Antibody replacements against TsaE

The target is tRNA threonylcarbamoyladenosine biosynthesis protein TsaE from Gemmatimonadota, possibly a single domain of it: MPVAELTRDELVAWGRALGGRATGGAVITLSGDLGAGKTTLVQAIAAGLGVRDDVTSPTYGIAHRYESPRGPIWHFDLYRLRSAAELPQVGLDDALRSGGVVLIEWPEVAESSLPPSRVALRLEHMPGDVAKRRLHWTGAEA

The starting antibody Fv, with heavy (HC) and light (LC) chains each numbered sequentially: VH: QVQLQQSGPGLVKPSGTLSLTCAVSGASITSRYILSWVRQSPGRGLEWIGGIGLYESPHYSPSLKSRVTMSVDQPKNQFSLHLTSVTAADTAVYYCAREEGRDEYWGQGTLVTVSS VL: DIQLTQSPSSLSVSVGDRVTITCRASQAIFLNLAWYQQKPGKAPKLLLYAYGILQSGVPSRFSGSGSGTDFTLTISSLQPEDFATYYCQHLGDVSFFGGGTKVEIK

The predicted pose of the binder on its target:
């Protein structure tokens, strides 16, 4: 499993590069505990996709939609969902069929509903080194 | 079973600091939880004060941000609220809460009165 | 900052009545809204998440609808245990509550 230990600036650069090469219909999941840097990475990916609006994590909310030159970008935070049965009620199915890019924080509740070809990102907090995060990824090759 | 027990003075002098602690029992505080404070003044409504995760910078209500500090003491399994420069408008029942997803646990509530 | 305006501020109603409470957000909040019930002397209790997803253990007479800025909580046939104050809440980077709606016995 690919892994890197990245500073904030390196994480931003990594995320922008991913966003820049993402294609329509891409699904990108972001796992990690609170404070692990998921919001920073989402912002970077969105910037790489060409989103100009302020991107915020819906840490306490569920979903946002951003406009981009490539069409709508869907951003979900599934922290508060209990089961996959709730996904239709929050519009995840519609987002996945939209042909737009779908960014999903806290994806575990939805994993059986997500395409196998998704990009899966996992961030770990590095205690004792507040300047760095550990990033693991699959499905994110060139 | 998870329980939240609040402690702290129920009377604070104007211009002083309101300080409350929420002790969690039945589970350790982990980086999975959102820890929050909410208050309710008599005859008014609920007001969210702030939320914090372990190892995370707190998020504070914009109206209170300049006067509020929240912190987590993981070794003691506690989290705390400090509100400075209090006035009579800060008289309220204060609640702590812990969230894991939609599983919510609330403290018992503490009436704090700001009075001479 | 998001402001949530609830209406009405209070209702006097009878058991069996249909109750409708509205919550209007000052800007679009998509589906990022919850509803809480609070009885005197008790902590608030979550009723609905994502404006319309029922919390576990909440009776089906409670329902939520809306989108964007306008949201509604409905109690289809009020029961004696439903006399309480109801709050809407926006969930984002920071959180805001509505002013509350007190549902009282007529």
């Amino acid at each position: 499993m690919p892994v890197a230990e990245l500073t904030r600036d390196e994480l931003v650069a990594w995320g922008r590069a991913l966003g820049g090469r993402a294609t329509g219909g891409a699904v990108i999941t972001l796992s990690g505990d609170l404070g692990a840097g998921k919001t920073t990475l989402v912002q970077a990916i969105a910037a790489g996709l060409g989103v100009r609006d302020d991107v915020t994590s819906p840490t306490y909310g569920i979903a946002h939609r951003y406009e981009s030159p490539r069409g709508p970008i869907w951003h979900f935070d599934l922290y508060r969902l209990r089961s996959a049965a709730e996904l239709p009620q929050v519009g995840l199915d519609d987002a996945l069929r939209s042909g737009g890019v779908v960014l999903i924080e806290w994806p575990e509740v939805a994993e059986s509903s997500l395409p196998p070809s998704r990009v899966a990102l996992r961030l770990e907090h590095m205690p004792g080194d507040v300047a760095k995060r550990r990033l693991h990824w699959t499905g994110a090759e060139a | 079973q998870v329980q939240l027990q609040q402690s702290g003075p129920g009377l604070v002098k104007p211009s002083g600091t309101l300080s409350l602690t929420c002790a969690v029992s039945g589970a350790s505080i982990t980086s999975r939880y959102i820890l929050s404070w909410v208050r309710q003044s008599p005859g008014r409504g609920l007001e969210w004060i702030g939320g914090i995760g372990l190892y995370e910078s707190p998020h504070y209500s914009p109206s209170l941000k300049s006067r509020v500090t929240m912190s987590v003491d993981q070794p003691k399994n506690q989290f705390s609220l400090h509100l400075t420069s209090v006035t009579a408008a800060d008289t309220a029942v204060y609640y702590c809460a812990r969230e894991e997803g939609r599983d919510e646990y609330w403290g018992q509530g503490t009436l704090v009165t700001v009075s001479s | 900052d998001i402001q949530l305006t609830q209406s009405p501020s209070s209702l006097s109603v009878s058991v069996g009545d249909r109750v409708t409470i509205t919550c209007r957000a000052s800007q679009a909040i998509f589906l990022n809204l919850a509803w809480y019930q609070q009885k005197p002397g008790k902590a608030p209790k979550l009723l609905l998440y994502a404006y319309g997803i029922l919390q576990s253990g909440v009776p089906s007479r409670f329902s939520g609808s809306g989108s964007g800025t306008d949201f509604t909580l409905t109690i289809s046939s009020l029961q004696p245990e439903d006399f309480a104050t109801y709050y809407c809440q926006h969930l984002g980077d920071v959180s805001f509550f509505g002013g509350g709606t007190k549902v009282e016995i007529k």

All structures and outcomes here are computed predictions, and none has been confirmed by experiment.

Step 1. Is HC G53->Q, in CDR-H2, likely to make the binder stickier toward the target? Result: No, likely less sticky than the template, meaning the best design so far. The glycine has no lasting contact, while glutamine reaches target L34. Elsewhere, LC Q55 gains a hydrogen bond to target R82 and LC I53 leaves target E86. These shifts do not clearly explain the decline, and the template stays.

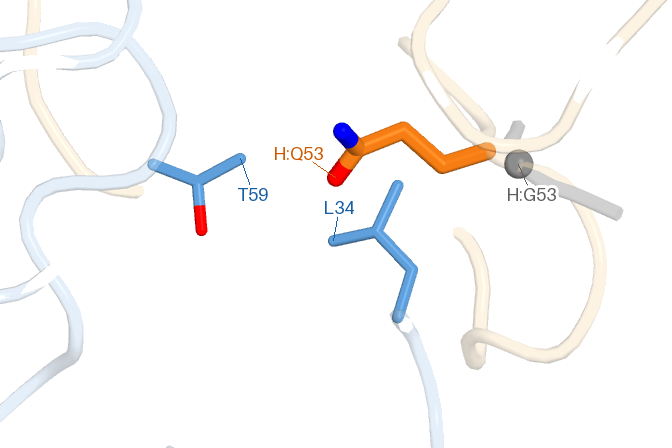
HC G53->Q near target L34 and T59, with the old side chain gray, the new one orange and target residues blue. Each close-up shows one of several predicted models, with close polar atoms joined by dashes; the description keeps to bonds found in a majority of the models.

Step 2. What does HC I34->E, in CDR-H1, do to binding? Result: It is predicted to impair binding severely. Isoleucine rests against target Y60 and Y79, whereas the glutamate variant cannot be placed reliably on the target. Burying a charge beside those aromatic rings probably costs too much. Isoleucine stays.

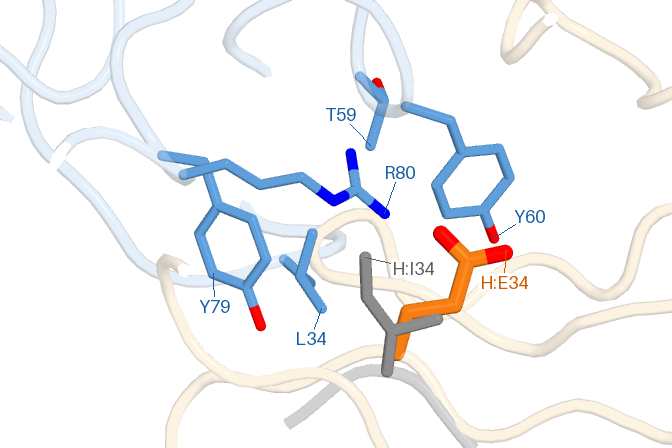
HC I34->E, laid onto the earlier design's pose, with target L34, T59, Y60, Y79 and R80.

Step 3. HC R32->L in CDR-H1 with LC I53->L in CDR-L2: keep or toss? Result: Toss; predicted binding worsens greatly. In the template, HC R32 lies against target W106 and hydrogen-bonds through its backbone to Y79, while LC I53 touches target E86 and Q89. The variant has no dependable pose. Losing a charge is the bigger chemical change, but either replacement could be responsible.

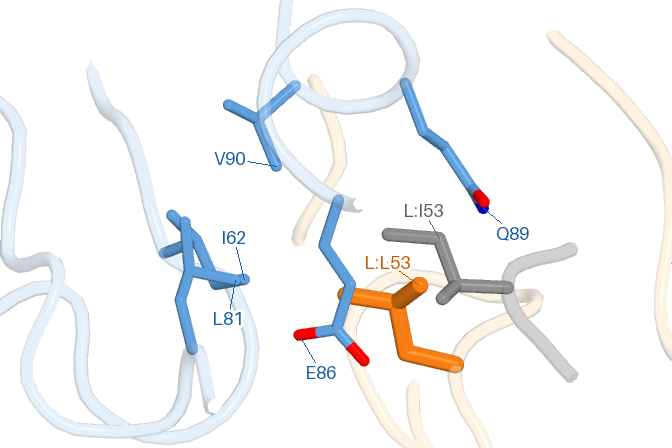
LC I53->L with target I62, L81, E86, Q89 and V90.

Step 4. How is binding affected by HC Y55->W in CDR-H2 together with LC D93->I in CDR-L3? Result: Very negatively, in the prediction. The tyrosine meets target H125 and the aspartate meets target T56, but the variant's position is too uncertain to assign new contacts. A larger ring and a lost carboxylate arrive together, so their effects cannot be separated. Neither is retained.

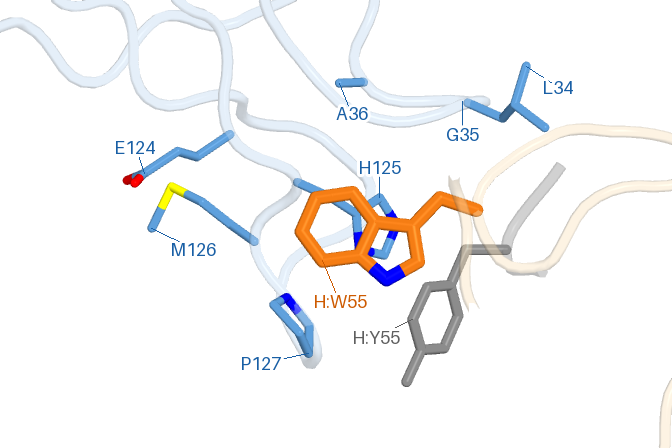
HC Y55->W, laid onto the earlier design's pose, with target L34, G35, A36 and E124 through P127.

Step 5. Is LC L31->G, in CDR-L1, likely to make the binder stickier? Result: No, likely far less sticky. Leucine covers target I62 and V90, and with glycine no convincing complex emerges. Glycine offers that patch no side chain and may also loosen the loop. The template is unchanged.

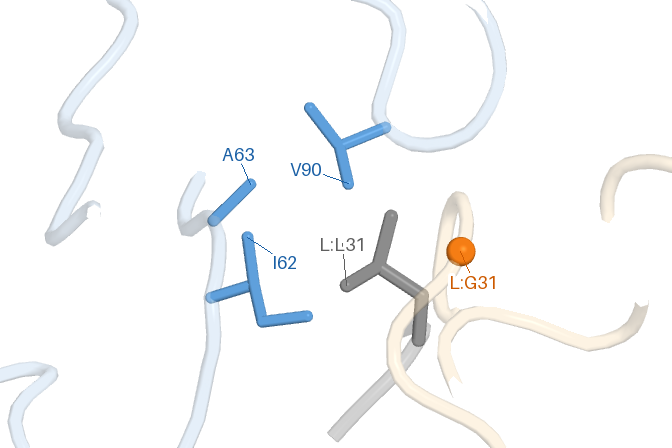
LC L31->G with target I62, A63 and V90.

Step 6. What does HC S31->R, in CDR-H1, do to binding? Result: It enhances predicted binding. Serine hydrogen-bonds to target D33 and, backbone to backbone, to L34; arginine only grazes target L34 and Y79. The benefit may be indirect: HC R32 trades target W106 for L34 and a salt bridge with D77, and the HC G53 backbone bonds to target Y60. HC I34 loses target Y79 and HC Y55 loses H125. This variant becomes the template.

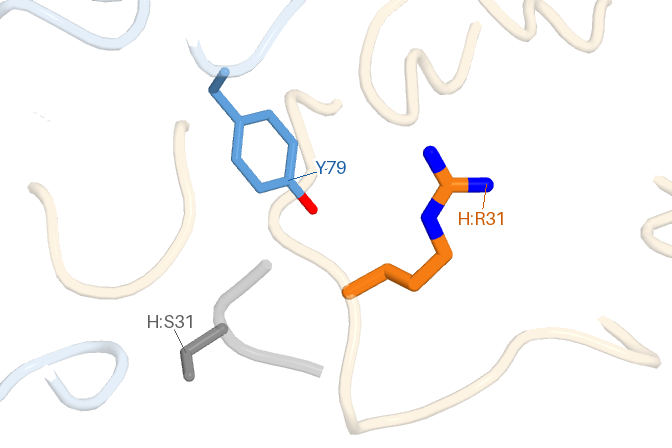
HC S31->R near target Y79, with the old binder laid onto the new pose.

Step 7. LC F30->L, in CDR-L1: keep or toss? Result: Keep; predicted binding improves. Phenylalanine touches target A63 and W74, while leucine touches A63 and H64. LC D93 also comes up against target Y60. A smaller, still hydrophobic side chain may settle more comfortably along this target strand. The template now carries it.

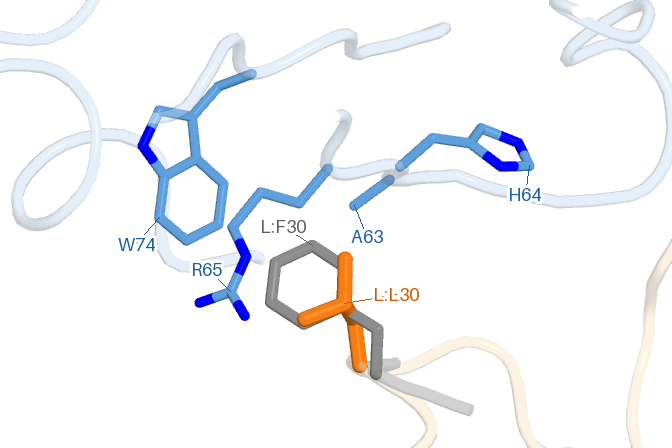
LC F30->L with target A63, H64, R65 and W74.

Step 8. How is binding affected by LC D93->L, in CDR-L3? Result: Very negatively, as modelled. Aspartate sits against target T56 and Y60, and the leucine variant finds no reliable position. Together with step 4, this suggests that the spot suits a small polar group better than a branched hydrocarbon. Aspartate stays.

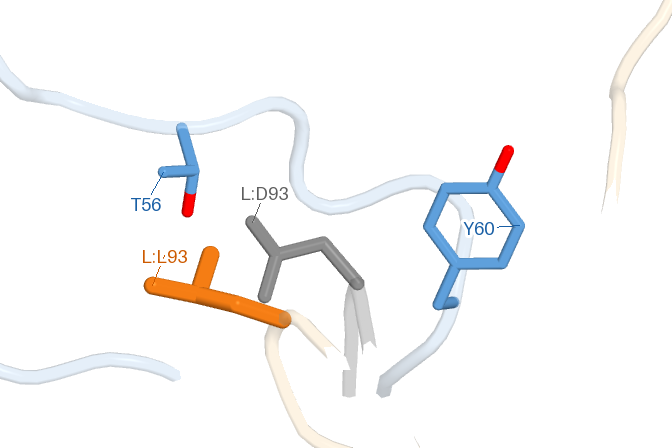
LC D93->L, laid onto the earlier design's pose, with target T56 and Y60.

Step 9. Is LC L31->S, in CDR-L1, likely to make the binder stickier? Result: Yes, likely stickier. Leucine spans target I62, A63 and V90. Serine keeps only V90 but hydrogen-bonds to its backbone, while LC D93 loses target Y60. The hydroxyl may more than repay the lost hydrophobic contact, which glycine in step 5 has no way to do. Serine enters the template.

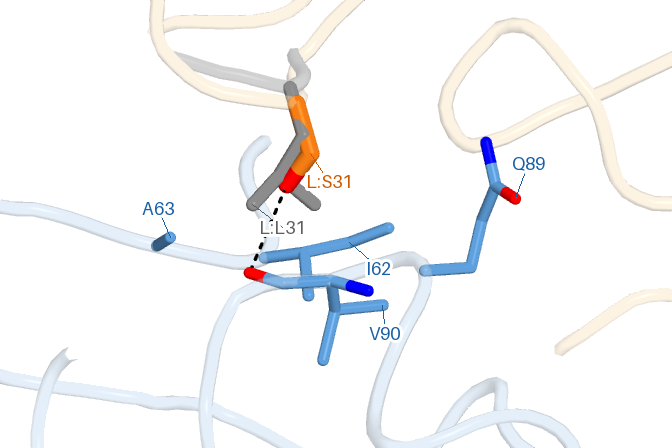
LC L31->S with target I62, A63, Q89 and V90.

Step 10. What do HC G51->F in CDR-H2 and LC N32->D in CDR-L1 do to binding? Result: They are expected to impair it greatly. The glycine's backbone hydrogen bond to target Y60 disappears, and phenylalanine finds no stable partner. Aspartate preserves asparagine's bonds to the target I62 and A63 backbone and adds contact with G61 and I62. HC E56 loses its bond to target S57, and HC R102 its salt bridge with E86. Either the bulk or the new charge could be at fault, and both are discarded.

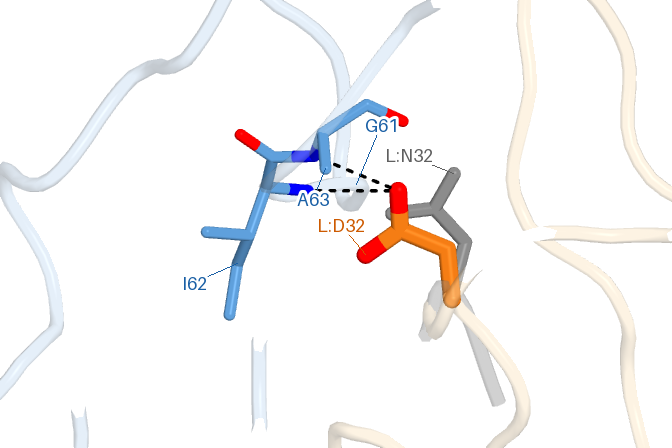
LC N32->D with target G61, I62 and A63.

Step 11. LC Q55->E, in CDR-L2: keep or toss? Result: Either; predicted binding is about the same. Glutamine has no persistent contact, whereas glutamate forms a salt bridge with target R82, and HC R32 regains target W106. The new ion pair may only just repay the cost of shedding water. The template keeps glutamine.

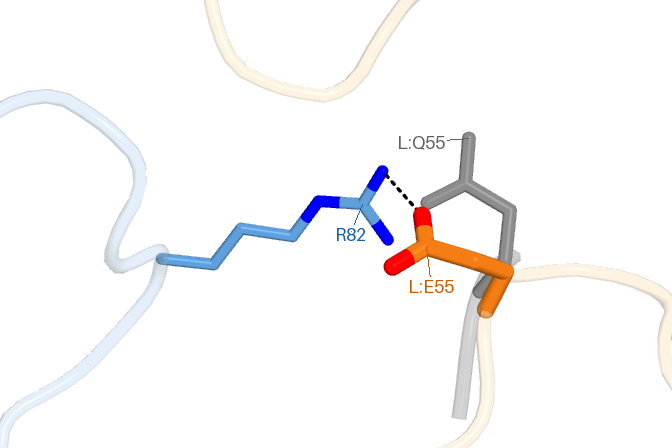
LC Q55->E with target R82.

Step 12. How is binding affected by HC R102->W, in CDR-H3? Result: Very negatively, by prediction. Arginine forms a salt bridge with target E86, despite lying against the like-charged R82. Tryptophan instead contacts target I62 and R80 and bonds to the R80 backbone. HC R32 also loses its salt bridge with target D77, and HC E56 its bond to S57. The lost polar links probably outweigh the new contacts, and arginine stays.

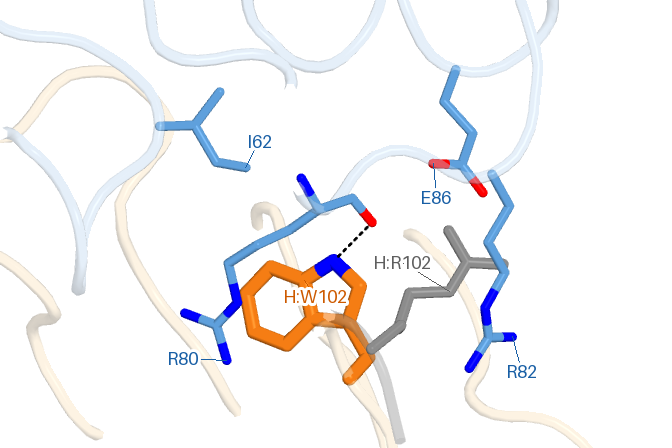
HC R102->W with target I62, R80, R82 and E86.

Step 13. Are LC I53->T and LC S56->L, both in CDR-L2, likely to make the binder stickier? Result: No, likely much less sticky. Threonine retains isoleucine's contact with target E86 but not Q89. Serine hydrogen-bonds to target R82, which leucine merely brushes. LC Y51 gains a bond to target Q89 as LC A50 loses one. Both replacements give up a contact, so either could matter, and neither goes forward.

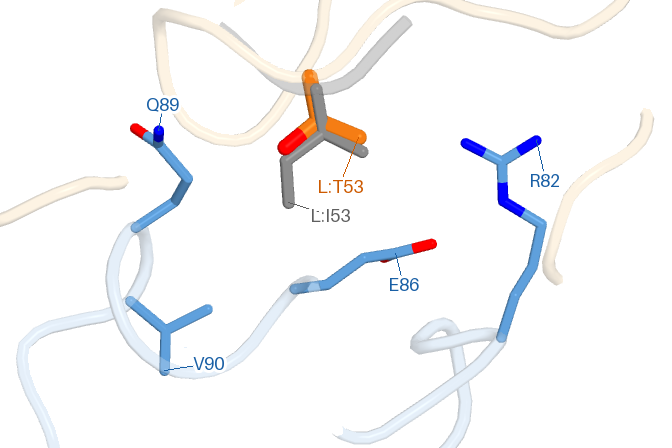
LC I53->T with target R82, E86, Q89 and V90.

Step 14. What do HC E99->D in CDR-H3 and LC S31->I in CDR-L1 do to binding? Result: They impair predicted binding. The shorter aspartate preserves the salt bridge with target R80. Isoleucine covers target I62, A63 and V90, as leucine once did, but lacks serine's bond to the V90 backbone. HC R102 also parts from target E86. The outcome fits a preference for serine, though the aspartate may contribute. The template stands.

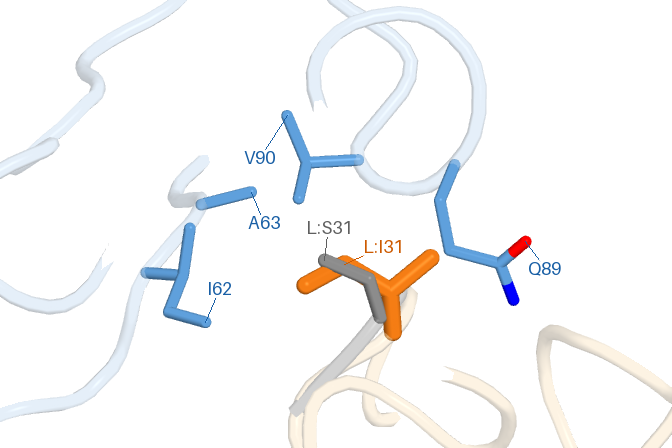
LC S31->I with target I62, A63, Q89 and V90.

Step 15. HC G101->R in CDR-H3 with LC Y49->W in the framework: keep or toss? Result: Keep; modelled binding improves. Glycine hardly reaches target Y79 and R80. Arginine lies along both, hydrogen-bonds to the backbone of Y79 and L81, and bonds to R82 through its own backbone. Tryptophan extends tyrosine's contact with target I62 and R80 to L81 and V90. HC W48 and HC H59 gain bonds to target Y60 and T59, respectively, while HC R32 and LC S56 lose theirs to Y79 and R82. Both larger side chains plausibly fill spare room, but neither can be credited alone. The pair joins the template.

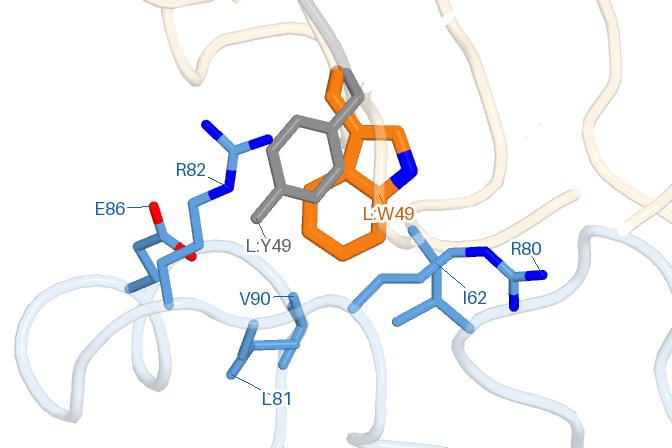
LC Y49->W with target I62, R80, L81, R82, E86 and V90.

Step 16. How is binding affected by LC Y51->F, in CDR-L2? Result: It isn't, really, in the prediction. Both rings lean on target Q89, so the hydroxyl appears dispensable. The template retains tyrosine.

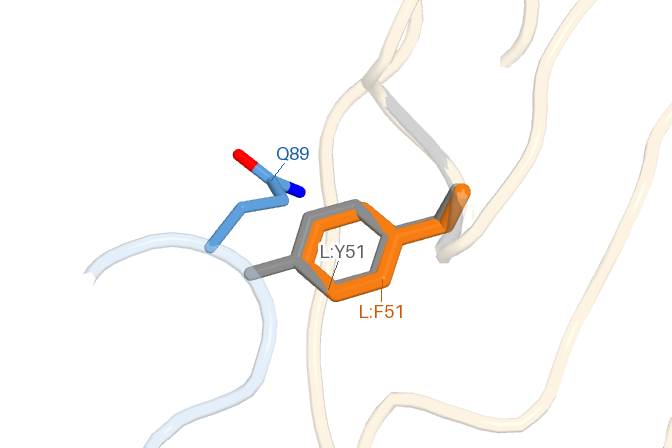
LC Y51->F with target Q89.

Step 17. Is LC A50->Y, in CDR-L2, likely to make the binder stickier? Result: No, likely less sticky. Tyrosine keeps alanine's backbone bond to target Q89, reaches I62 and R80, and bonds to the Y60 backbone. However, HC W48 loses its hold on target Y60, and HC H59 its bond to T59. The ring may gain its contacts by displacing others. Alanine stays.

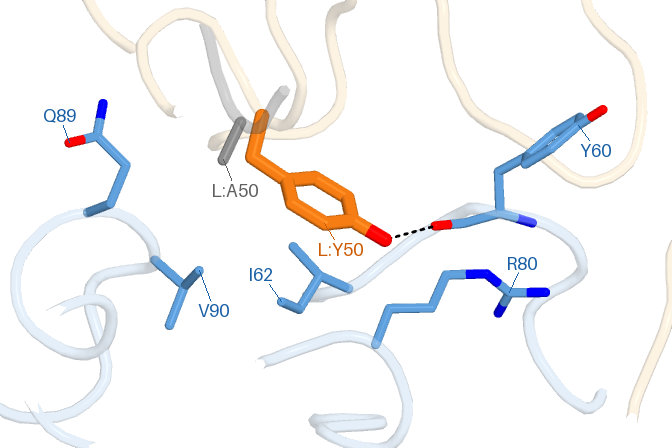
LC A50->Y with target Y60, I62, R80, Q89 and V90.

The best design is the template from step 15, combining HC S31->R and G101->R with LC F30->L, L31->S and Y49->W. It is predicted to bind far better than the start, with a confidently modelled interface.

Its sequence: VH: QVQLQQSGPGLVKPSGTLSLTCAVSGASITRRYILSWVRQSPGRGLEWIGGIGLYESPHYSPSLKSRVTMSVDQPKNQFSLHLTSVTAADTAVYYCAREERRDEYWGQGTLVTVSS VL: DIQLTQSPSSLSVSVGDRVTITCRASQAILSNLAWYQQKPGKAPKLLLWAYGILQSGVPSRFSGSGSGTDFTLTISSLQPEDFATYYCQHLGDVSFFGGGTKVEIK

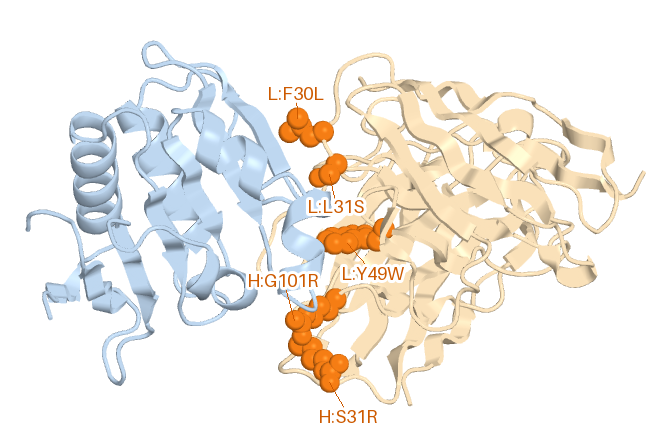
The final complex, target pale blue and binder pale orange, with side chains that differ from the start as orange spheres.

What does this target want? The predictions favor hydrophobic cover for its T59 to A63 stretch and nearby V90: HC I34, HC W48 and LC L91 around target Y60, leucine at LC 30 beside target A63, and a large aromatic at LC 49 across target I62 and V90. They also favor small polar side chains nearby, with LC S31 and LC N32 bonding to the target backbone and LC D93 to target T56.

Around the target's D77 to E86 region, the predictions favor matched charges: HC R32 for target D77, HC R102 for target E86, and the acidic HC E99 and HC D103 for target R80 and R82. Arginine also suits HC 31, perhaps indirectly, and HC 101, where it is tested only alongside LC W49.

They disfavor an acid at HC 34, glycine at LC 31, a hydrophobic residue at LC 93, tryptophan at HC 102, and the bulk of glutamine at HC 53 or tyrosine at LC 50. A new contact tends to be favored only when the rest of the interface can accommodate it.